# Fitting a nanobody to a helical, partly charged surface

The site on this HTH hxlR-type domain-containing protein mixes greasy side chains with acidic and basic ones, mostly on helices. A binder has to cover the nonpolar patches without burying a charge that lacks a partner. All structures and outcomes here are model predictions, untested by experiment.

Target sequence: MFVCSPETCPVTYTTSIIGGRWKPIIIYLISEGICRFGDMQRSMPLITKTMLTQELRDLERNGIIHRQVFAEIPPRVEYSLTDWGKKTLPVLQAMAVWGNEFRAKQ

Starting nanobody: QVQLQESGGGLVQPGGSLRLSCAASGSIAGIFEIGWYRQPPGKQREWVATIFIGGSTIYADSVKGRFAISRDNAKNTVYLQMNDLKPEDTAVYYCNALDGGDDSWGQGTQVTVSS

Computed backbone of the complex, before any changes:
């Protein structure tokens, strides 16, 4: 028997990697040049440090973002989109267009 | 919560231009997105354009190439430059960050495009 699951439906699979409350916002922020932990947290005042840490780890594990440490004093950590991370932007933009149109009518 | 106030509407002939302003009561530098919306007479409100925190923009198909949204964080203001205006652009225009709930829409600014 074929069983529908997050791993077999391409849309559900996509949302398991880049969906949820925070991952889309994080991807957008990084694409906009907001790429340091503290700057992201200031742009998302409702997120906790623990949650932001977990979200960034998930995105990195799935190959969506890179974490780079620059050898400075003190060390500077920045996040960037991978090539696959950049390919999520048209998807997220389409969702934003649909969401804005839908919200306008509510 | 930041309060937003629209201004700059008026009567303009087809083909004309108008610039709307959306003045904020506080800083917009940390606001992820601010958008323009419009309600044509007798129709539902519709989305027009959005500007994101880093300056990138998206537009409804009906206004692409004619309208330009911009932001000036130092003045806490978002603008909508409207060019090549058409009678179907007639509407009350609203700006909104949608961060204050669904009933946070202001009174808007009337734009009338009439020959």
């Amino acid at each position: 028997m074929f069983v529908c699951s997050p791993e077999t439906c391409p849309v559900t699979y996509t949302t398991s990697i880049i969906g949820g409350r925070w991952k889309p916002i994080i991807i957008y922020l990084i694409s906009e040049g907001i790429c340091r932990f503290g700057d992201m947290q200031r742009s998302m005042p409702l997120i906790t440090k623990t949650m932001l840490t977990q979200e960034l780890r998930d995105l990195e594990r799935n190959g969506i973002i890179h974490r780079q440490v620059f050898a400075e004093i003190p060390p500077r950590v920045e996040y960037s989109l991978t090539d696959w991370g950049k390919k999520t932007l048209p998807v997220l933009q389409a969702m934003a267009v649909w969401g804005n149109e839908f919200r306008a009518k509510q | 919560q930041v309060q937003l106030q629209e201004s700059g509407g008026g009567l303009v002939q087809p083909g004309g231009s108008l610039r709307l302003s959306c003045a904020a009561s506080g800083s917009i530098a940390g606001i992820f997105e601010i958008g323009w919306y419009r309600q044509p007479p007798g129709k539902q409100r519709e989305w027009v354009a959005t500007i994101f925190i880093g300056g990138s923009t998206i537009y409804a198909d009906s206004v692409k190439g004619r309208f330009a949204i911009s932001r000036d964080n130092a003045k806490n203001t978002v603008y909508l430059q409207m060019n090549d205006l058409k009678p179907e652009d007639t509407a009350v225009y609203y700006c909104n960050a949608l961060d204050g709930g669904d009933d946070s829409w202001g009174q808007g600014t009337q734009v009338t495009v009439s020959s």

Numbering runs sequentially along each chain rather than following an antibody scheme. Target residues are labelled as such, and all others belong to the binder. Each mutant is built from and compared with the working design, the best so far.

At the start, framework residues Tyr37, Arg45 and Trp47 lie along the target's C-terminal helix. CDR2 wraps its turn around target Glu32, with CDR1 and CDR3 touching helices nearby.

## Nonpolar contacts in CDR1 and CDR2

The first mutant combines phenylalanine 32 to tyrosine with isoleucine 58 to glycine, and its predicted affinity is far down. Phe32 in CDR1 rests on target Tyr28 and Leu29, and Ile58 in CDR2 on target Gln93. The mutant cannot be placed reliably, so neither the added hydroxyl nor the lost side chain can be singled out.

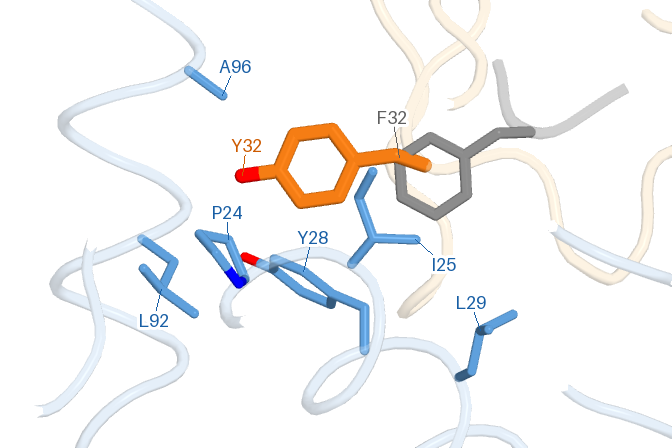
Phenylalanine 32 to tyrosine near target Ile25, Tyr28 and Leu29, with the old side chain gray, the new one orange and target residues blue. The close-ups each come from a single predicted structure, whose polar contacts are dashed; a bond that most other predictions lack is treated as absent in the text.

According to the prediction, phenylalanine 32 to tyrosine with isoleucine 58 to lysine makes the binder far worse at holding the target. Again no dependable pose emerges. Both mutants share Tyr32, but both also lose Ile58, so the cause stays open.

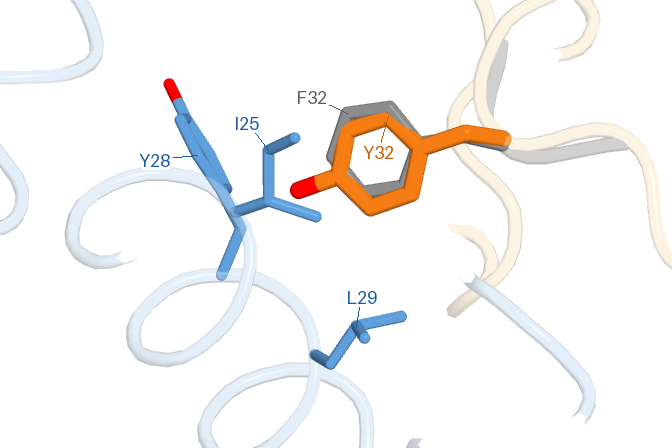
Phenylalanine 32 to tyrosine, laid onto the earlier design's pose, with target Ile25, Tyr28 and Leu29.

## The CDR2 turn and its neighbours

Where alanine 29 to serine, glycine 54 to arginine and leucine 98 to lysine are made, modelled affinity drops steeply. CDR1 position 29 has no steady contact either way. Arg54 keeps the backbone hydrogen bond to target Glu32 and leans on it. In CDR3, Lys98 replaces packing against target Arg103 with a nearby positive charge, plausibly a repulsion. Arg45 also loses its bond to target Lys105.

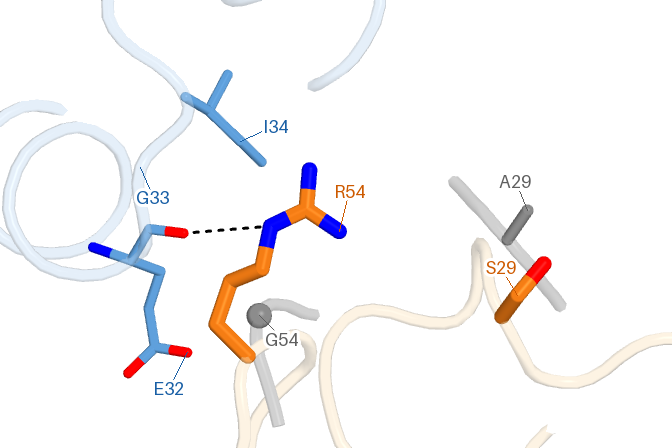
Glycine 54 to arginine and alanine 29 to serine, with target Glu32 and Ile34.

In silico, the affinity of the glycine 54 to asparagine mutant declines sharply. Asn54 bonds to the backbone of target Tyr28, and Ile53 reaches target Ser43. However, positions 54 and 55 lose their backbone bonds to target Glu32, and Phe32 leaves its patch. A side chain here seems to unsettle the fit.

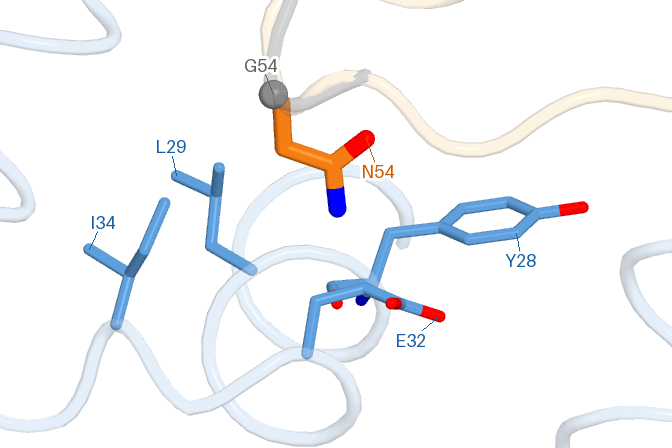
Glycine 54 to asparagine, with the old binder laid onto the new pose, near target Tyr28 and Glu32.

Phenylalanine 52 to proline comes out down in predicted affinity. Proline still touches target Tyr28 and adds target Glu32, while Arg45 loses its bond to target Lys105. Its small ring is probably a poor replacement for an aromatic face.

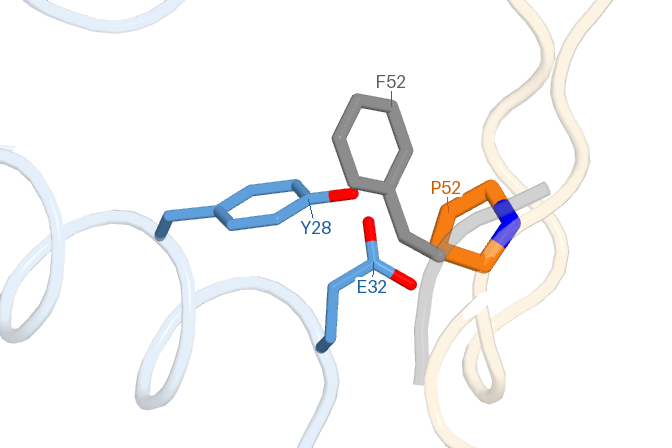
Phenylalanine 52 to proline, with target Tyr28 and Glu32.

By the prediction, isoleucine 58 to aspartate leaves the binder far worse at holding the target. No reliable pose remains. Ile58 lies against a helix at target Gln93, where a carboxylate would likely shed water with no opposite charge to compensate.

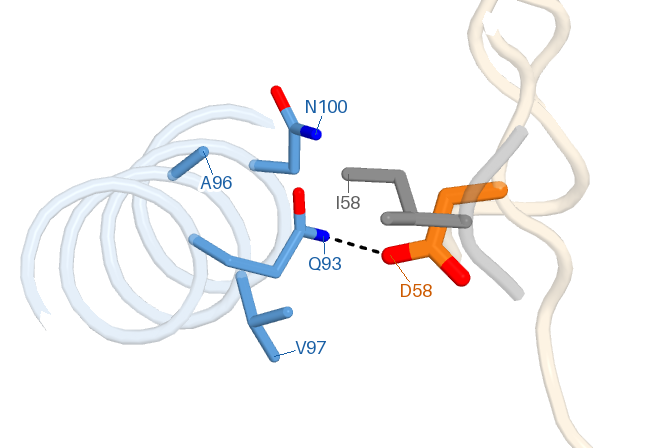
Isoleucine 58 to aspartate, with target Gln93, Ala96 and Val97.

With glycine 54 to proline and glycine 55 to alanine, computed affinity slips. Pro54 touches target Glu32 and Ile34, but both positions lose their backbone bonds to that glutamate, and Phe32 loses target Leu29. Proline has no backbone NH to donate, which may account for part of the cost.

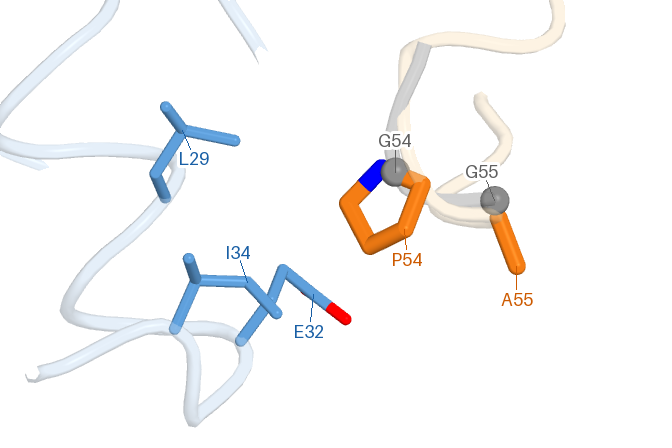
Glycine 54 to proline and glycine 55 to alanine, with the old binder laid onto the new pose, near target Glu32 and Ile34.

## The return strand of CDR2, and CDR3

In silico, the mutant carrying serine 56 to aspartate, isoleucine 58 to leucine and leucine 98 to serine falls far below the working design. Its pose is too uncertain to read. Ser56 normally bonds to target Glu32 through both backbone and side chain, so an aspartate there could be repelled, though the other substitutions may contribute.

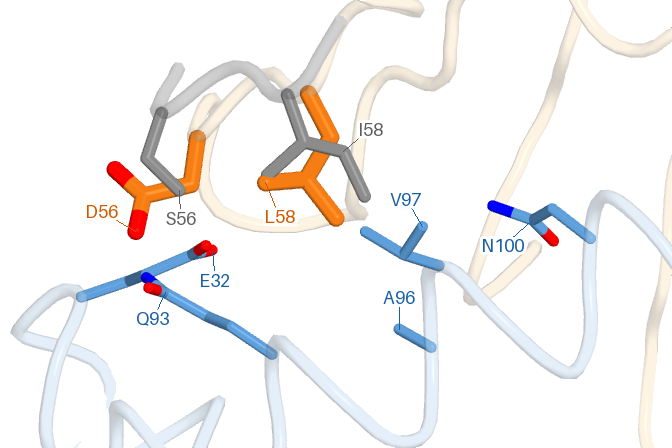
Isoleucine 58 to leucine and serine 56 to aspartate, with target Glu32, Gln93 and Val97.

For threonine 57 to histidine, predicted affinity is essentially flat. Neither side chain makes steady contact with the target, and Thr57 stays.

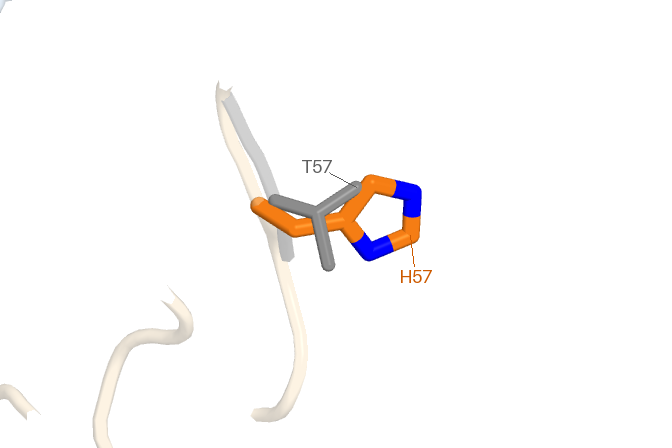
Threonine 57 to histidine, with no target residue close enough to draw.

The model has serine 56 to phenylalanine with leucine 98 to threonine weakening the binder's hold. Phe56 trades hydrogen bonds to target Glu32 for packing, and the shorter Thr98 only grazes target Arg103. Gly54 loses its bond, and Phe32 and Phe52 lose packing. New contacts from Arg45 and Ile58 apparently do not compensate.

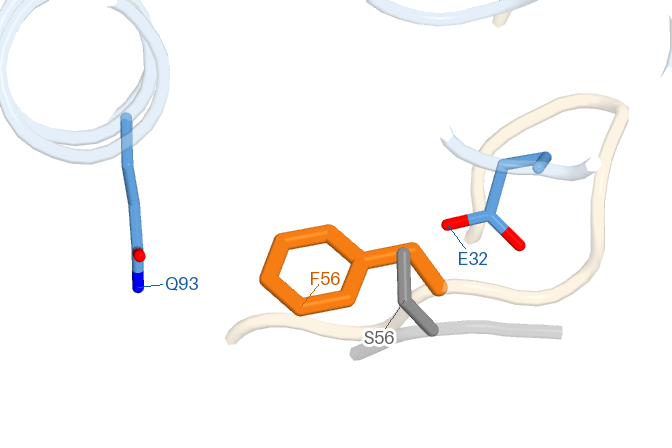
Serine 56 to phenylalanine, with target Glu32 and Gln93.

Where glycine 55 to valine, threonine 57 to isoleucine and leucine 98 to valine are made, predicted affinity falls. Val55 keeps the backbone bond to target Glu32, Ile57 makes no steady contact, and Ile58 gains target Ala96 and Val97. The visible loss is at Val98, which scarcely reaches target Arg103, although it is not tested alone.

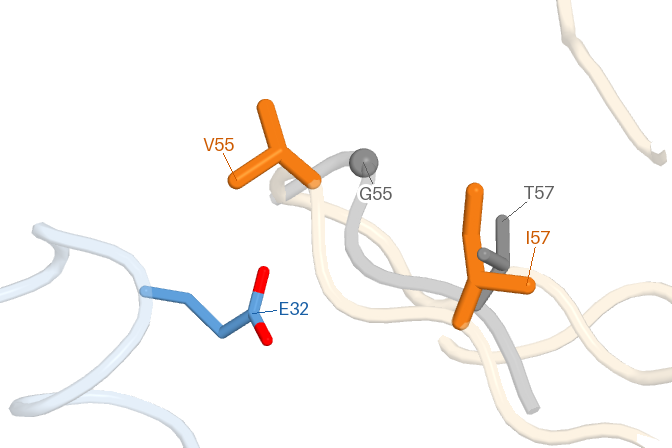
Glycine 55 to valine and threonine 57 to isoleucine, with target Glu32.

## The rim around target Ser43

In silico, the isoleucine 53 to arginine mutant is on par with the working design. This CDR2 residue gives up packing on target Ile34 for hydrogen bonds to target Tyr28 and Ser43. Glu33 and Ile58 gain contacts, but Gly55 and the Ser56 side chain let go of target Glu32. Gains and losses seem to cancel, and Ile53 stays.

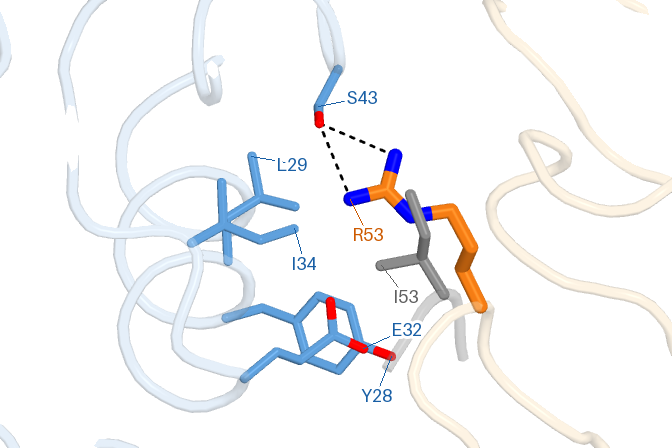
Isoleucine 53 to arginine, with target Tyr28, Ile34 and Ser43.

Glycine 30 to asparagine registers as up in predicted affinity. Where CDR1 had no steady contact, Asn30 brushes target Arg42 and Ser43, and Phe52 gains packing on target Glu32. A neutral amide suits this polar rim, though such light contacts only partly explain the gain. The working design now carries Asn30.

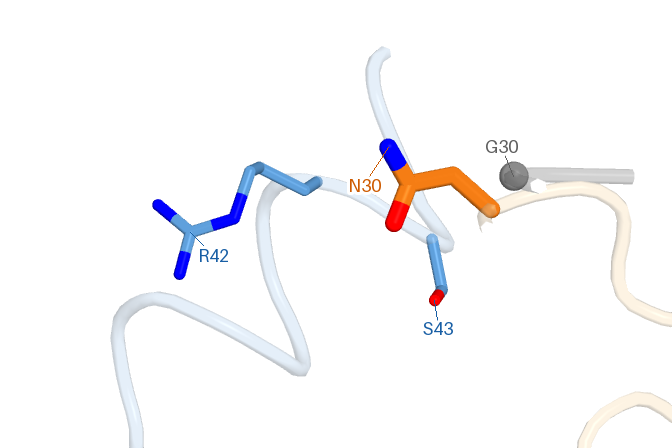
Glycine 30 to asparagine, with target Arg42 and Ser43.

According to the prediction, isoleucine 53 to serine with aspartate 99 to histidine makes the binder worse at holding the target. Ser53 abandons target Glu32 and Ile34 and barely reaches target Leu29. In CDR3, His99 finds target Pro45, where aspartate had no steady partner. Tyr37 gains a bond, but Phe52, Gly55 and Leu98 lose contacts. Shrinking position 53 may remove support for the loop.

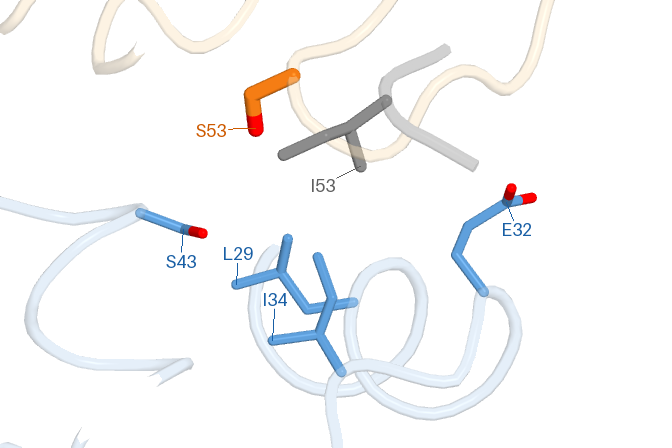
Isoleucine 53 to serine, with target Leu29, Glu32 and Ile34.

## Across the CDR surface

With isoleucine 58 to leucine and aspartate 99 to glutamine, modelled affinity is preserved. Leu58 covers target Gln93 as isoleucine does, suggesting that a similar hydrocarbon suffices. Gln99 makes no steady contact, while Tyr37 and Asn96 gain bonds to target Arg103. Neither substitution is kept.

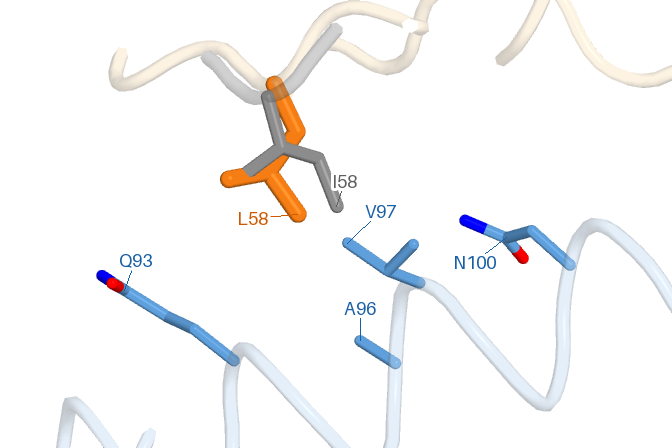
Isoleucine 58 to leucine, with target Gln93, Ala96 and Val97.

In silico, phenylalanine 52 to tyrosine with serine 56 to glycine matches the working design, which stays unchanged. Tyr52 retains the packing on target Tyr28 and Glu32. Gly56 keeps only the backbone bond to that glutamate, so the serine hydroxyl looks dispensable here. Leu98 loses its packing on target Arg103.

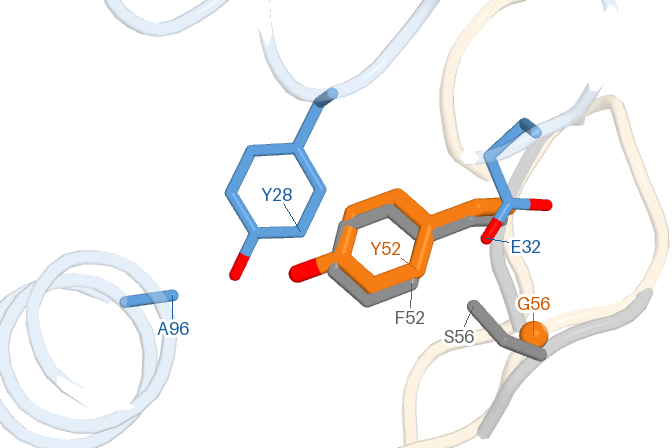
Phenylalanine 52 to tyrosine and serine 56 to glycine, with target Tyr28 and Glu32.

For threonine 50 to histidine, isoleucine 53 to tyrosine and isoleucine 58 to serine together, predicted affinity is far down. No trustworthy pose is found. The substitutions put CDR2's bond from Thr50 to target Asn100 at risk, add bulk near target Ile34 and strip hydrocarbon from beside target Gln93. Any could be responsible.

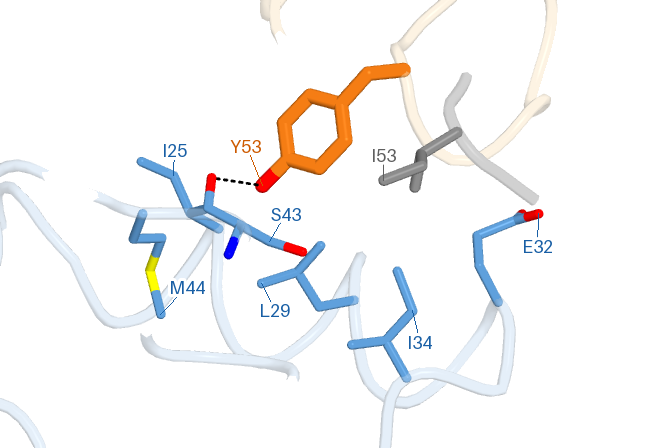
Isoleucine 53 to tyrosine, with target Leu29, Ile34 and Ser43.

According to the prediction, glutamate 33 to glutamine, phenylalanine 52 to tyrosine and glycine 55 to serine make the binder better at holding the target. The contacts do not explain why. Gln33 in CDR1 still grazes target Asn100, Tyr52 packs as before, and Ser55 keeps the backbone bond to target Glu32. Removing a charge at the interface might help, but no substitution is isolated. All three enter the working design.

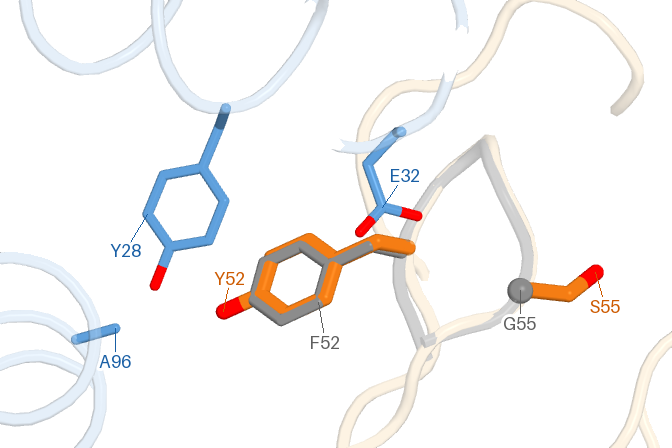
Phenylalanine 52 to tyrosine and glycine 55 to serine, with target Tyr28 and Glu32.

Where isoleucine 53 to arginine and aspartate 99 to histidine are made, predicted affinity climbs. Arg53 keeps the packing on target Ile34, forms a salt bridge and a hydrogen bond with target Asp39, and bonds to target Ser43, despite the like charge of target Arg42 nearby. His99 rests on target Ser43 and Pro45, and Asn30 settles against target Arg42 and Ser43, while Tyr52 loses target Glu32. Arg53 alone made little difference earlier, so its value probably depends on its neighbours. Both substitutions are kept.

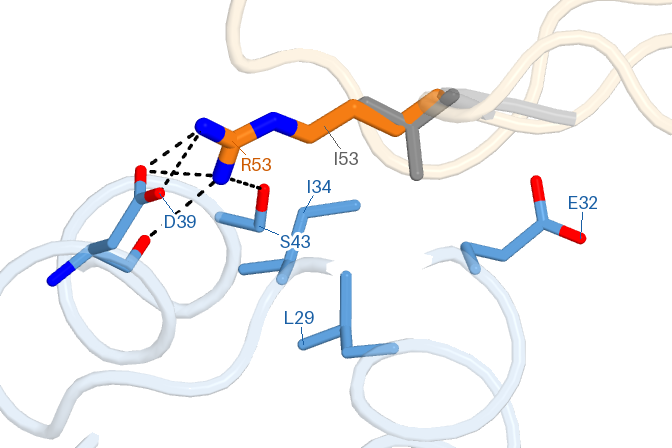
Isoleucine 53 to arginine, with target Ile34, Asp39 and Ser43.

## What this target wants

The best design carries Asn30, Gln33, Tyr52, Arg53, Ser55 and His99. It has a confidently modelled interface and is predicted to bind far better than the start.

Final nanobody: QVQLQESGGGLVQPGGSLRLSCAASGSIANIFQIGWYRQPPGKQREWVATIYRGSSTIYADSVKGRFAISRDNAKNTVYLQMNDLKPEDTAVYYCNALHGGDDSWGQGTQVTVSS

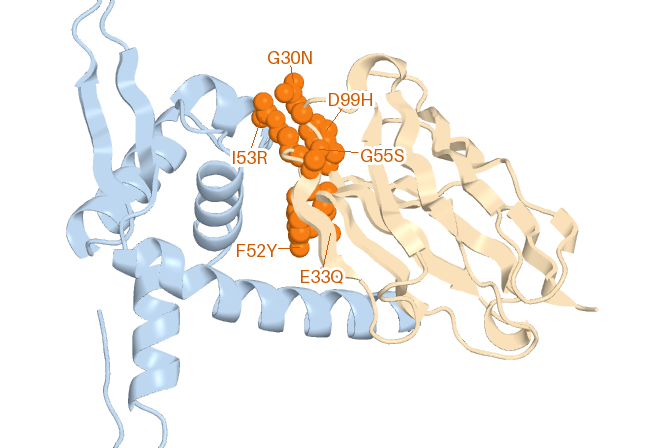
The final complex, with the target pale blue, the binder pale orange and the side chains that differ from the start as orange spheres.

The predictions favor a preserved nonpolar core: Phe32 on target Ile25, Tyr28 and Leu29, an aromatic ring at 52, and isoleucine or leucine at 58. Tyr37, Arg45 and Trp47, never varied, line the C-terminal helix together with Thr50, while Asn96 and Asp103 engage target Arg103.

Around target Glu32, the predictions favor backbone hydrogen bonds from a compact turn, with glycine at 54 and small residues at 55 and 56. At the rim, they favor Asn30, Arg53 and His99 together, reaching target Asp39, Arg42, Ser43 and Pro45.

They argue against aspartate at 58, proline at 52 and side chains at 54. Tyrosine at 32, aspartate at 56 and replacements for Leu98 also appear only in poorer mutants, though always alongside other substitutions.